# Redesigning a minibinder against a short-chain dehydrogenase

The target was a short-chain dehydrogenase.

Target sequence: MTTSRWTPALLPSLTGKTFVVTGGNAGLGYWAGEFLARRGASVVIAARNRDRAHRAISSIHTRAPRADVRFTELDLADLGSVQTAAEALSNDPIDGLILNAGVLGQSKRSTTKDGFELMFGTNVLGHFALTAQLAPTLLATPGSRVVSLGSIAHRFFELDLDDLQSDDYSSFRTYARSKLAVMLLGFELDRRLQKAEHGTRSIVAHPGFALDGLSAARPDIGSKRSPALVRTGLGAFAQGKDAGALPIVRAAADPLAQGGEYWGPDGWEQLSGNPAVVYARTRSRDIRTASALWNIAETRTGTPFVI

Starting binder: GMDDMLDWMEKVYKKILGDNDEIDDLIDQMRDHDKMTKKELKKLGDKFKKKFKTKLNIKFGDDVDVDVFSFFL

Folding the sequences together gives this model.
Amino acid sequence: MTTSRWTPALLPSLTGKTFVVTGGNAGLGYWAGEFLARRGASVVIAARNRDRAHRAISSIHTRAPRADVRFTELDLADLGSVQTAAEALSNDPIDGLILNAGVLGQSKRSTTKDGFELMFGTNVLGHFALTAQLAPTLLATPGSRVVSLGSIAHRFFELDLDDLQSDDYSSFRTYARSKLAVMLLGFELDRRLQKAEHGTRSIVAHPGFALDGLSAARPDIGSKRSPALVRTGLGAFAQGKDAGALPIVRAAADPLAQGGEYWGPDGWEQLSGNPAVVYARTRSRDIRTASALWNIAETRTGTPFVI
Amino acid sequence: GMDDMLDWMEKVYKKILGDNDEIDDLIDQMRDHDKMTKKELKKLGDKFKKKFKTKLNIKFGDDVDVDVFSFFL
Repeated sequence: MTTSRWTPALLPSLTGKTFVVTGGNAGLGYWAGEFLARRGASVVIAARNRDRAHRAISSIHTRAPRADVRFTELDLADLGSVQTAAEALSNDPIDGLILNAGVLGQSKRSTTKDGFELMFGTNVLGHFALTAQLAPTLLATPGSRVVSLGSIAHRFFELDLDDLQSDDYSSFRTYARSKLAVMLLGFELDRRLQKAEHGTRSIVAHPGFALDGLSAARPDIGSKRSPALVRTGLGAFAQGKDAGALPIVRAAADPLAQGGEYWGPDGWEQLSGNPAVVYARTRSRDIRTASALWNIAETRTGTPFVI
Repeated sequence: GMDDMLDWMEKVYKKILGDNDEIDDLIDQMRDHDKMTKKELKKLGDKFKKKFKTKLNIKFGDDVDVDVFSFFL
């Protein structure tokens, strides 16, 4: 007999705690926000599209009518937008910063407003700059956490420190490298936090193989549930984005989670299963690469990350 | 690298769909990636993505909307 499956109901009350979720209007970010709000948390959806965020807030209120769920505009592909969002968010304590937003599937190389390759600029540099500017608030919040989203993709390609912005562009390789970079910086942040003896932790999580169609229906955000036959067939190998959010939620809010951990599904090839501490490839923990990447991120964003 | 990704994709796709000659052939062609241009490899990848979705629709129904990138969120 397998052990009982973990659910968000096992979390302690999160009343009085505030979580910022980048890309919290859809998919994994939506589910993380809903689960946290249903445990009593205040949730800030930091995202580009106000109308989509409003629909996500309305959807959460259907299940948690009294929850404090708010919107802050954030475009991670625009460092000016990151600065404005960080200023707005710095007025209150942040118990968890969930760096969930991401760009993938770009067939052609394009650049952000600041001249960075789109996936590296958004997934890596935008989140680095946001976190760096929120660091004073995070460090002042006892027990606060930063959760970065990794990916199974981190397994397949090493970083090229001489081409972080993918002048030699390949859609999947560029994405995979951006997620490896996210993980390297997430683990490095925790090492720096521990060295400086701060109480804040940095944790990495990934959703496994998570599909909208296997999720519970959320019509307000445009999420339809697939037919039962499809769900039964794919459920052996995949999970819904509600289940895929569970490693993220555990990393952000479970008292058992510790800095420097990698949370993900515990099943075959980490595609689905119970949210647990799982193996991250050693390339994601390489201190020399992470230190070099940190210095490059500070330089490229013009944002010192003071700890 | 690319070969590690192809090995993993083959393992996973066979677990989901079982053996399939068309998918096997596309993966085998992609194993020659060192002998082709980036444009040629992208075309093979796009063919794989399309065929994988088609085979999922046949096995699990026409309403399956699975993006290959879903493995790697």

All structures and binding effects described here were computed rather than measured.

## 1. L73Q

The starting binder served as the first template. Its terminal residue, L73, brushed target residues including L28, L104, Y175 and K241. For L73Q, predicted binding was higher. Q73 formed a hydrogen bond with target K241, suggesting that an amide suited this partly polar site better than a loosely fitting hydrocarbon. The variant became the template.

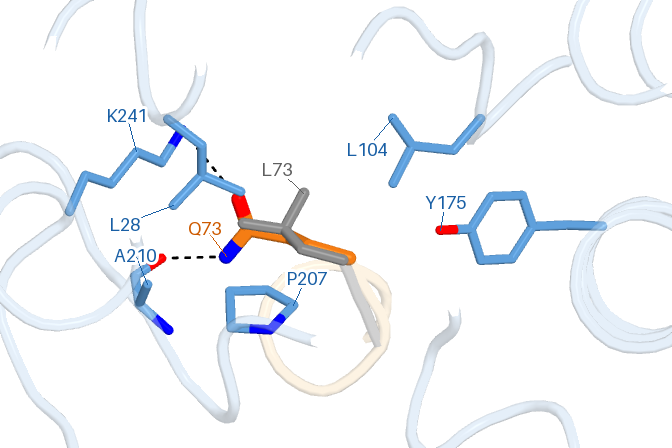
L73Q, with the old side chain gray, the new one orange, and target L28, L104, Y175, P207, A210 and K241 blue. Only one of the repeated predictions is pictured each time, with dashes for its possible hydrogen bonds; the text goes by what most predictions agree on, which may be fewer bonds.

## 2. Y13L

Y13, in binder helix 1, had no persistent target contact. In predicted binding, the Y13L variant was severely impaired, and it was discarded. L13 also made no lasting contact. Binder M2 and V12 gained packing, but binder K38 lost its salt bridge to target D168 and hydrogen bond to the Y169 backbone. The tyrosine may have supported the fold that positioned K38.

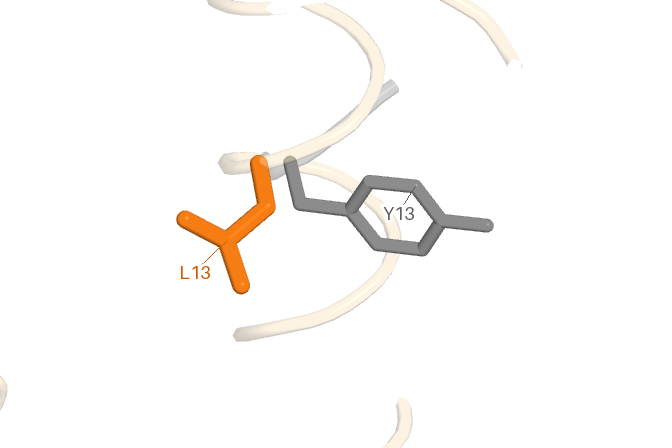
Y13L, with no target residue near enough to draw.

## 3. W8Y

W8, in binder helix 1, lay against target I152, F156 and L271 and hydrogen-bonded to E269. The W8Y variant was expected to bind more weakly than the template, so W8 stayed. Y8 touched target I152, R155, F156 and E269, but lost L271 and the hydrogen bond. Tryptophan probably fitted better by combining a broad ring with a well-placed donor.

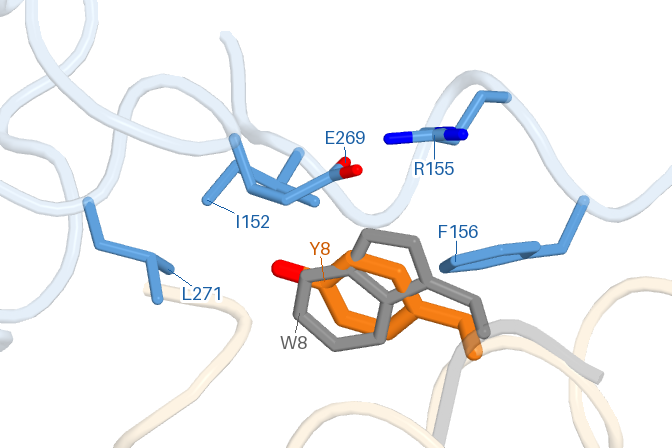
W8Y beside target I152, R155, F156, E269 and L271.

## 4. K15R/F69M

Binder K15, in helix 1, rested on target F237 and W268, while binder F69, in helix 4, met target L104, G105, F172 and Y175. With K15R/F69M, the complex was predicted to form more readily. R15 kept both aromatic partners, and M69 kept only L104 and F172. Arginine's flat guanidinium may have suited the rings, or flexible methionine may have eased the fit; neither change was tested alone. Both entered the template.

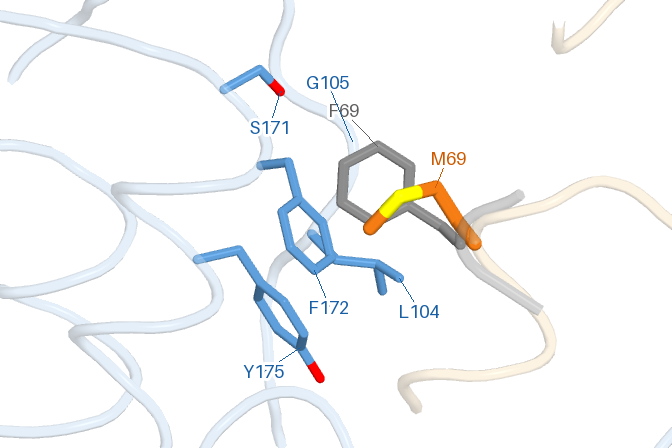
F69M beside target L104, G105, S171, F172 and Y175.

## 5. F60E/G61A

F60, in binder helix 3, covered target G233 and L234, and the adjoining loop residue G61 grazed target V230. Placed in the template, F60E/G61A shifted predicted binding unfavorably and was dropped. Neither new residue held a contact, and binder V66 lost target F209 and L211. A carboxylate was probably a poor replacement on this nonpolar patch, although losing glycine could also have strained the loop.

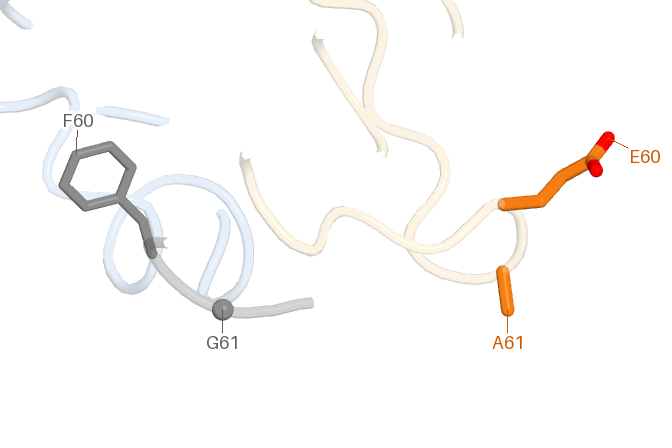
F60E/G61A, with the old binder overlaid on the new pose and no target residue near enough to draw.

## 6. D63Q/F72I

Binder loop residue D63 touched target P227. F72, in binder helix 4, nestled among target I152, A153, F156 and F172, with backbone hydrogen bonds to S151 and Y175. Introducing D63Q/F72I brought a steep decline in predicted binding, and the template stood. Q63 only skimmed P227, while I72 lost the hydrogen bonds and merely grazed F172. The smaller, branched isoleucine probably failed to fill the pocket, though D63Q may have contributed.

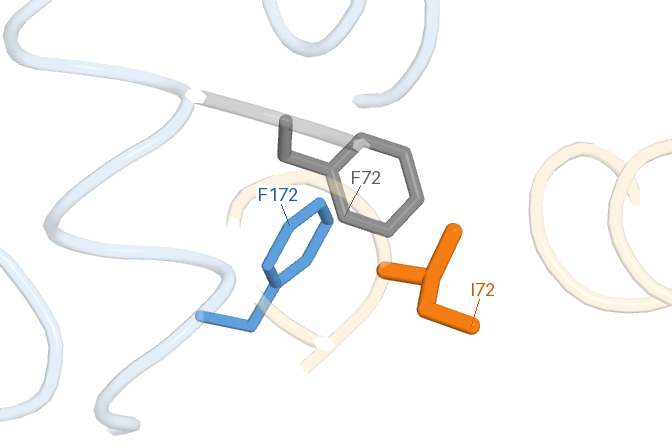
F72I near target F172, with the old binder overlaid on the new pose.

## 7. R15I/F60W

Binder R15 leaned on target F237 and W268, and binder F60 on target G233 and L234. For R15I/F60W, predicted binding was much lower, and neither change was kept. I15 retained both partners, whereas W60 exchanged G233 for T232. The larger ring may have sat poorly over the target glycine, or isoleucine may have lacked arginine's attraction to aromatic faces.

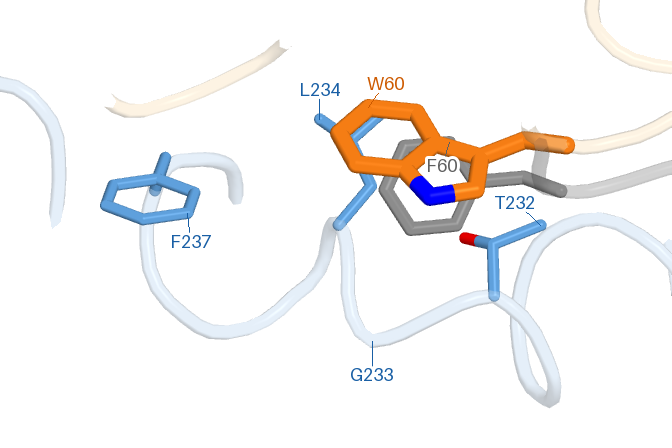
F60W beside target T232, G233, L234 and F237.

## 8. M2F/M69D

M2, in binder helix 1, scarcely reached target F157, while binder M69 contacted target L104 and F172. The M2F/M69D variant was impaired in modelled binding and was set aside. F2 settled against F157, but D69 lost F172. The cost of a short, charged side chain among hydrophobic neighbors plausibly outweighed any gain at position 2.

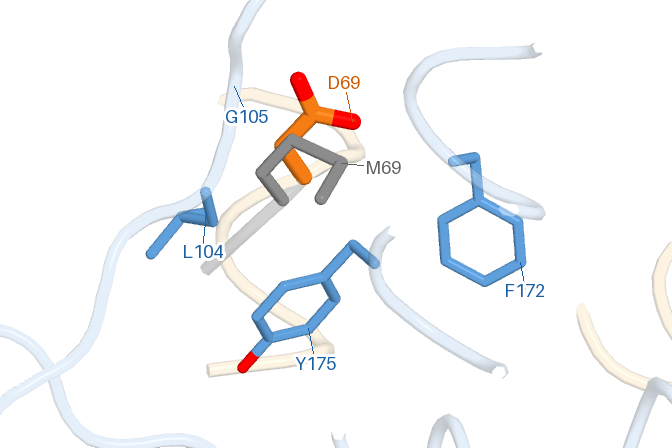
M69D beside target L104, G105, F172 and Y175.

## 9. M69D/S70E

In binder helix 4, M69 touched target L104 and F172, and S70 touched target F209. The M69D/S70E variant was predicted to bind more weakly than the template, which was retained. Both new residues made only glancing contacts. A second decline with M69D pointed toward a nonpolar preference at position 69, although that change was never isolated.

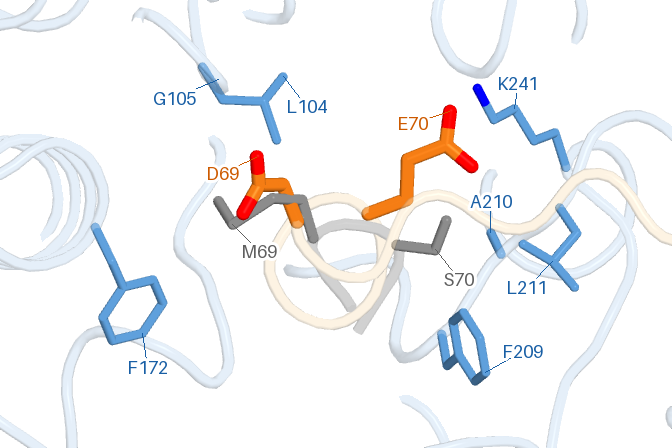
M69D/S70E among target L104, G105, F172, F209, A210, L211 and K241.

## 10. F60L/D63M

Binder F60 lay over target G233 and L234, and binder D63 against target P227. With F60L/D63M, the complex was expected to form far less readily, so the pair was rejected. L60 met target T232 instead, and M63 found no stable partner. Leaving both original contact sites probably accounted for the decline.

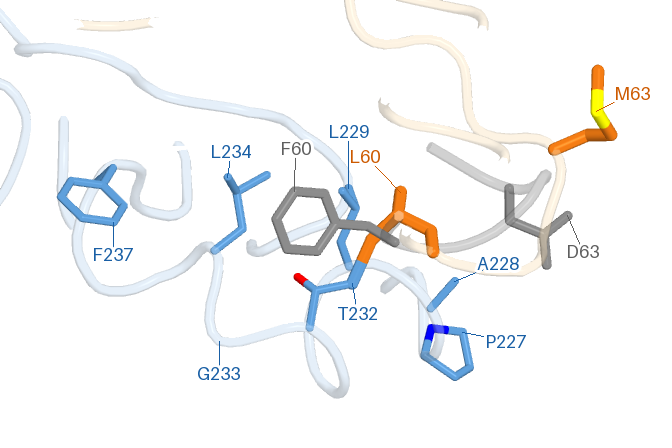
F60L/D63M near target residues including P227, T232, G233, L234 and F237.

## 11. V12A

V12, in binder helix 1, pressed against target W268. Placed in the template, V12A shifted computed binding unfavorably, so valine stayed. A12 hardly reached the ring, suggesting that valine's extra bulk filled useful space beside it.

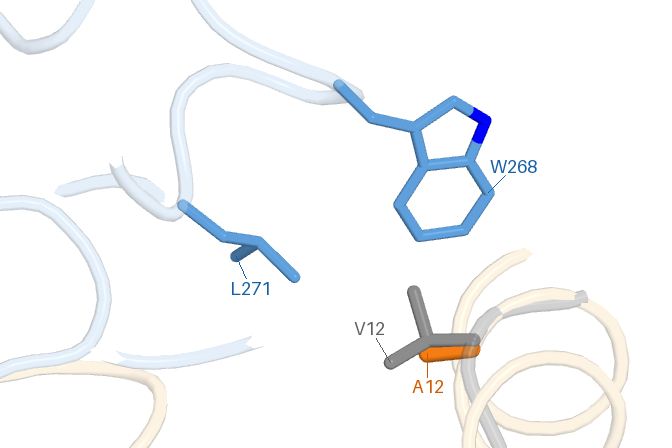
V12A beside target W268 and L271.

## 12. D63E/F72W

Binder D63 met target P227, and binder F72 occupied the pocket lined by target I152, A153, F156 and F172. Introducing D63E/F72W gave a decline in predicted binding, and neither change advanced. W72 preserved the pocket contacts and backbone hydrogen bonds and added packing against target Y175, but E63 lost P227. Either that loss or crowding by tryptophan could have been responsible.

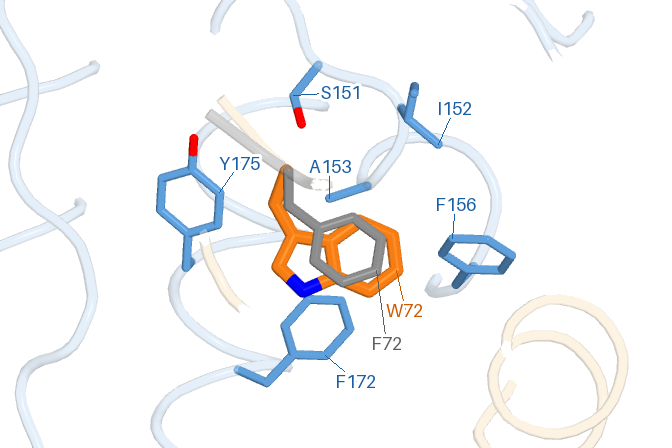
F72W among target S151, I152, A153, F156, F172 and Y175.

## 13. R15T/S70A

Binder R15 contacted target F237 and W268, and binder S70 contacted target F209. For R15T/S70A, predicted binding was lower, and the template remained. T15 and A70 kept the same partners, so the contacts did not explain the result.

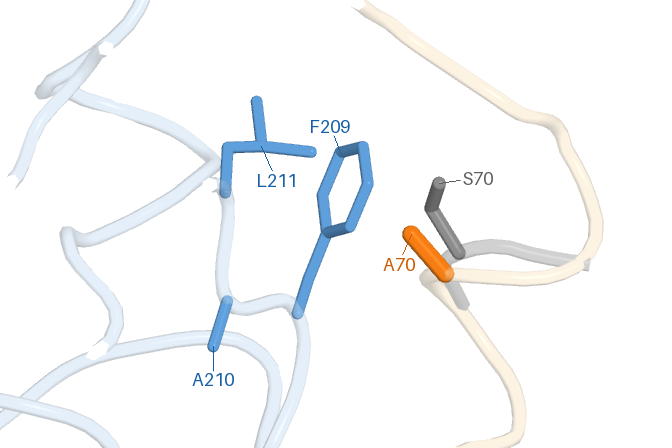
S70A beside target F209, A210 and L211.

## 14. F71T/Q73H

F71, in binder helix 4, spanned target F209 and L271, while binder Q73 hydrogen-bonded to target K241 and the A210 backbone. In predicted binding, the F71T/Q73H variant was greatly impaired, and it was discarded. T71 kept only F209. H73 traded glutamine's bonds for packing against target L104 and a backbone hydrogen bond to Y175. Losing the phenyl ring, the amide or both probably loosened the binder's terminus.

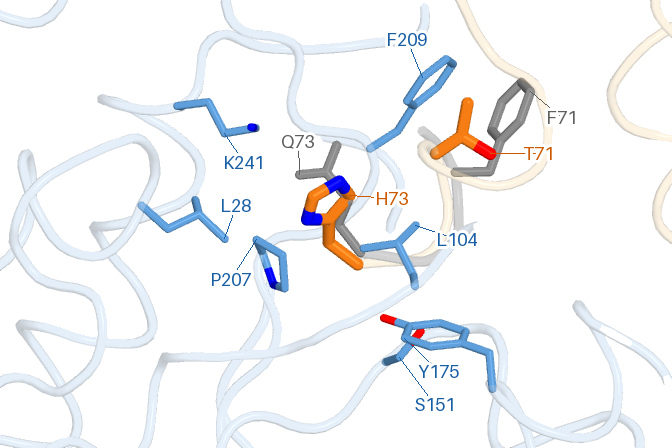
F71T/Q73H among target L28, L104, S151, Y175, P207, F209 and K241.

## 15. F60A/V66L

Binder F60 covered target G233 and L234, and binder loop residue V66 touched target F209 and L211. The F60A/V66L variant was expected to show weaker binding than the template and was not kept. A60 lost contact, and L66 exchanged F209 for L234. Binder I16 and L56 also reached target L234, but apparently could not make up for the lost packing.

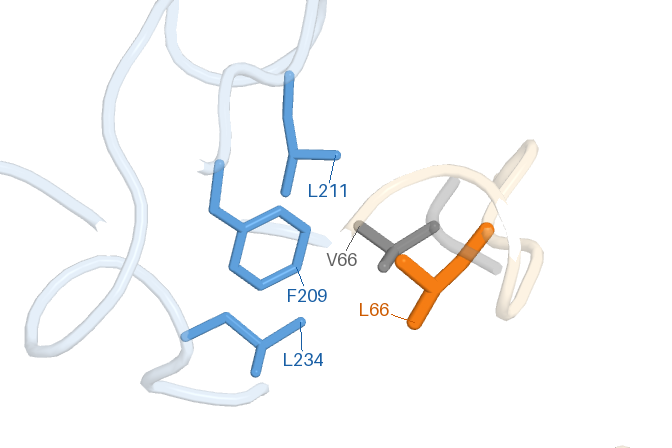
V66L beside target F209, L211 and L234.

## 16. M2I/S70D

Binder M2 grazed target F157, and binder S70 rested on target F209. With M2I/S70D, the complex was predicted to form more readily. I2 packed against F157, while D70 kept F209 and added target L211. Closer packing at either site may have helped, and no salt bridge appeared for the aspartate. Both changes entered the template.

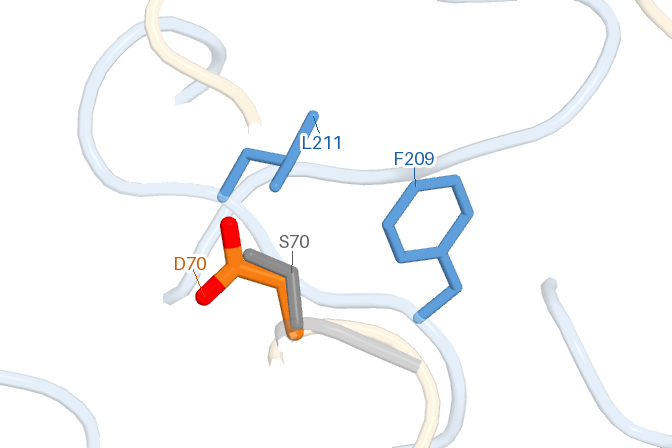
S70D beside target F209 and L211.

## 17. D46N

D46, in binder helix 3, made no lasting target contact. Introducing D46N gave essentially no shift in predicted binding, and the template was left as it was. N46 likewise stayed clear of the target, suggesting that this charge mattered little.

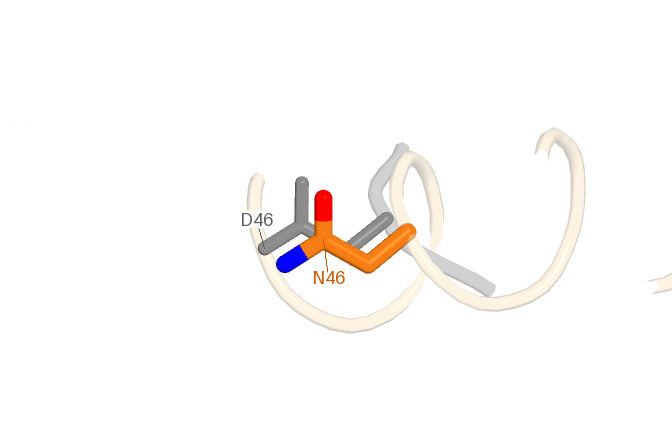
D46N, with no target residue near enough to draw.

## What the target favored

The best design came from variant 16 and carried M2I/K15R/F69M/S70D/L73Q. It was predicted to bind far better than the starting binder, with a confidently modelled interface.

Final binder: GIDDMLDWMEKVYKRILGDNDEIDDLIDQMRDHDKMTKKELKKLGDKFKKKFKTKLNIKFGDDVDVDVMDFFQ

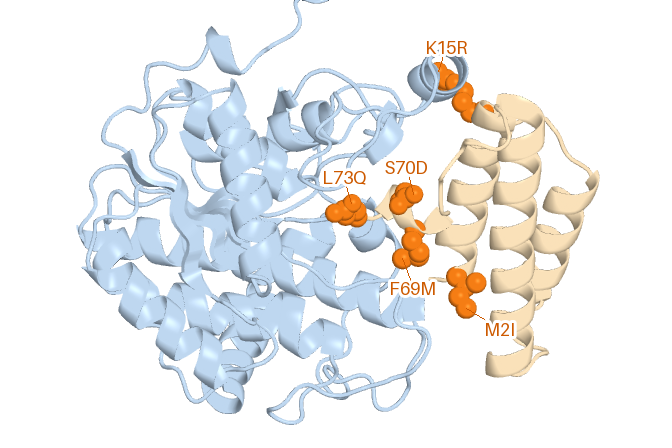
The final complex, with the target pale blue, the binder pale orange and the changed side chains as orange spheres.

In binder helix 1, the predictions favored tryptophan at position 8, for packing and a hydrogen bond to target E269, and valine over alanine at 12. Isoleucine at 2 and arginine at 15 faced target aromatic rings, each having arrived in a favorable pair of changes.

Toward the binder's C terminus, they favored phenylalanine at 60 over target G233 and L234, at 71 against target F209 and L271, and at 72 in the pocket by target F156 and F172. Around these, the preferred binder had aspartate at 63 and 70, valine at 66, flexible, nonpolar methionine at 69, and glutamine at 73 to bond with target K241.

The predictions argued against shrinking or enlarging F60 or F72, placing acids at 60 or 69, lengthening D63, and putting short branched residues at 15, although all that evidence came from paired changes. They also favored keeping binder Y13, which mattered despite having no steady hold on the target.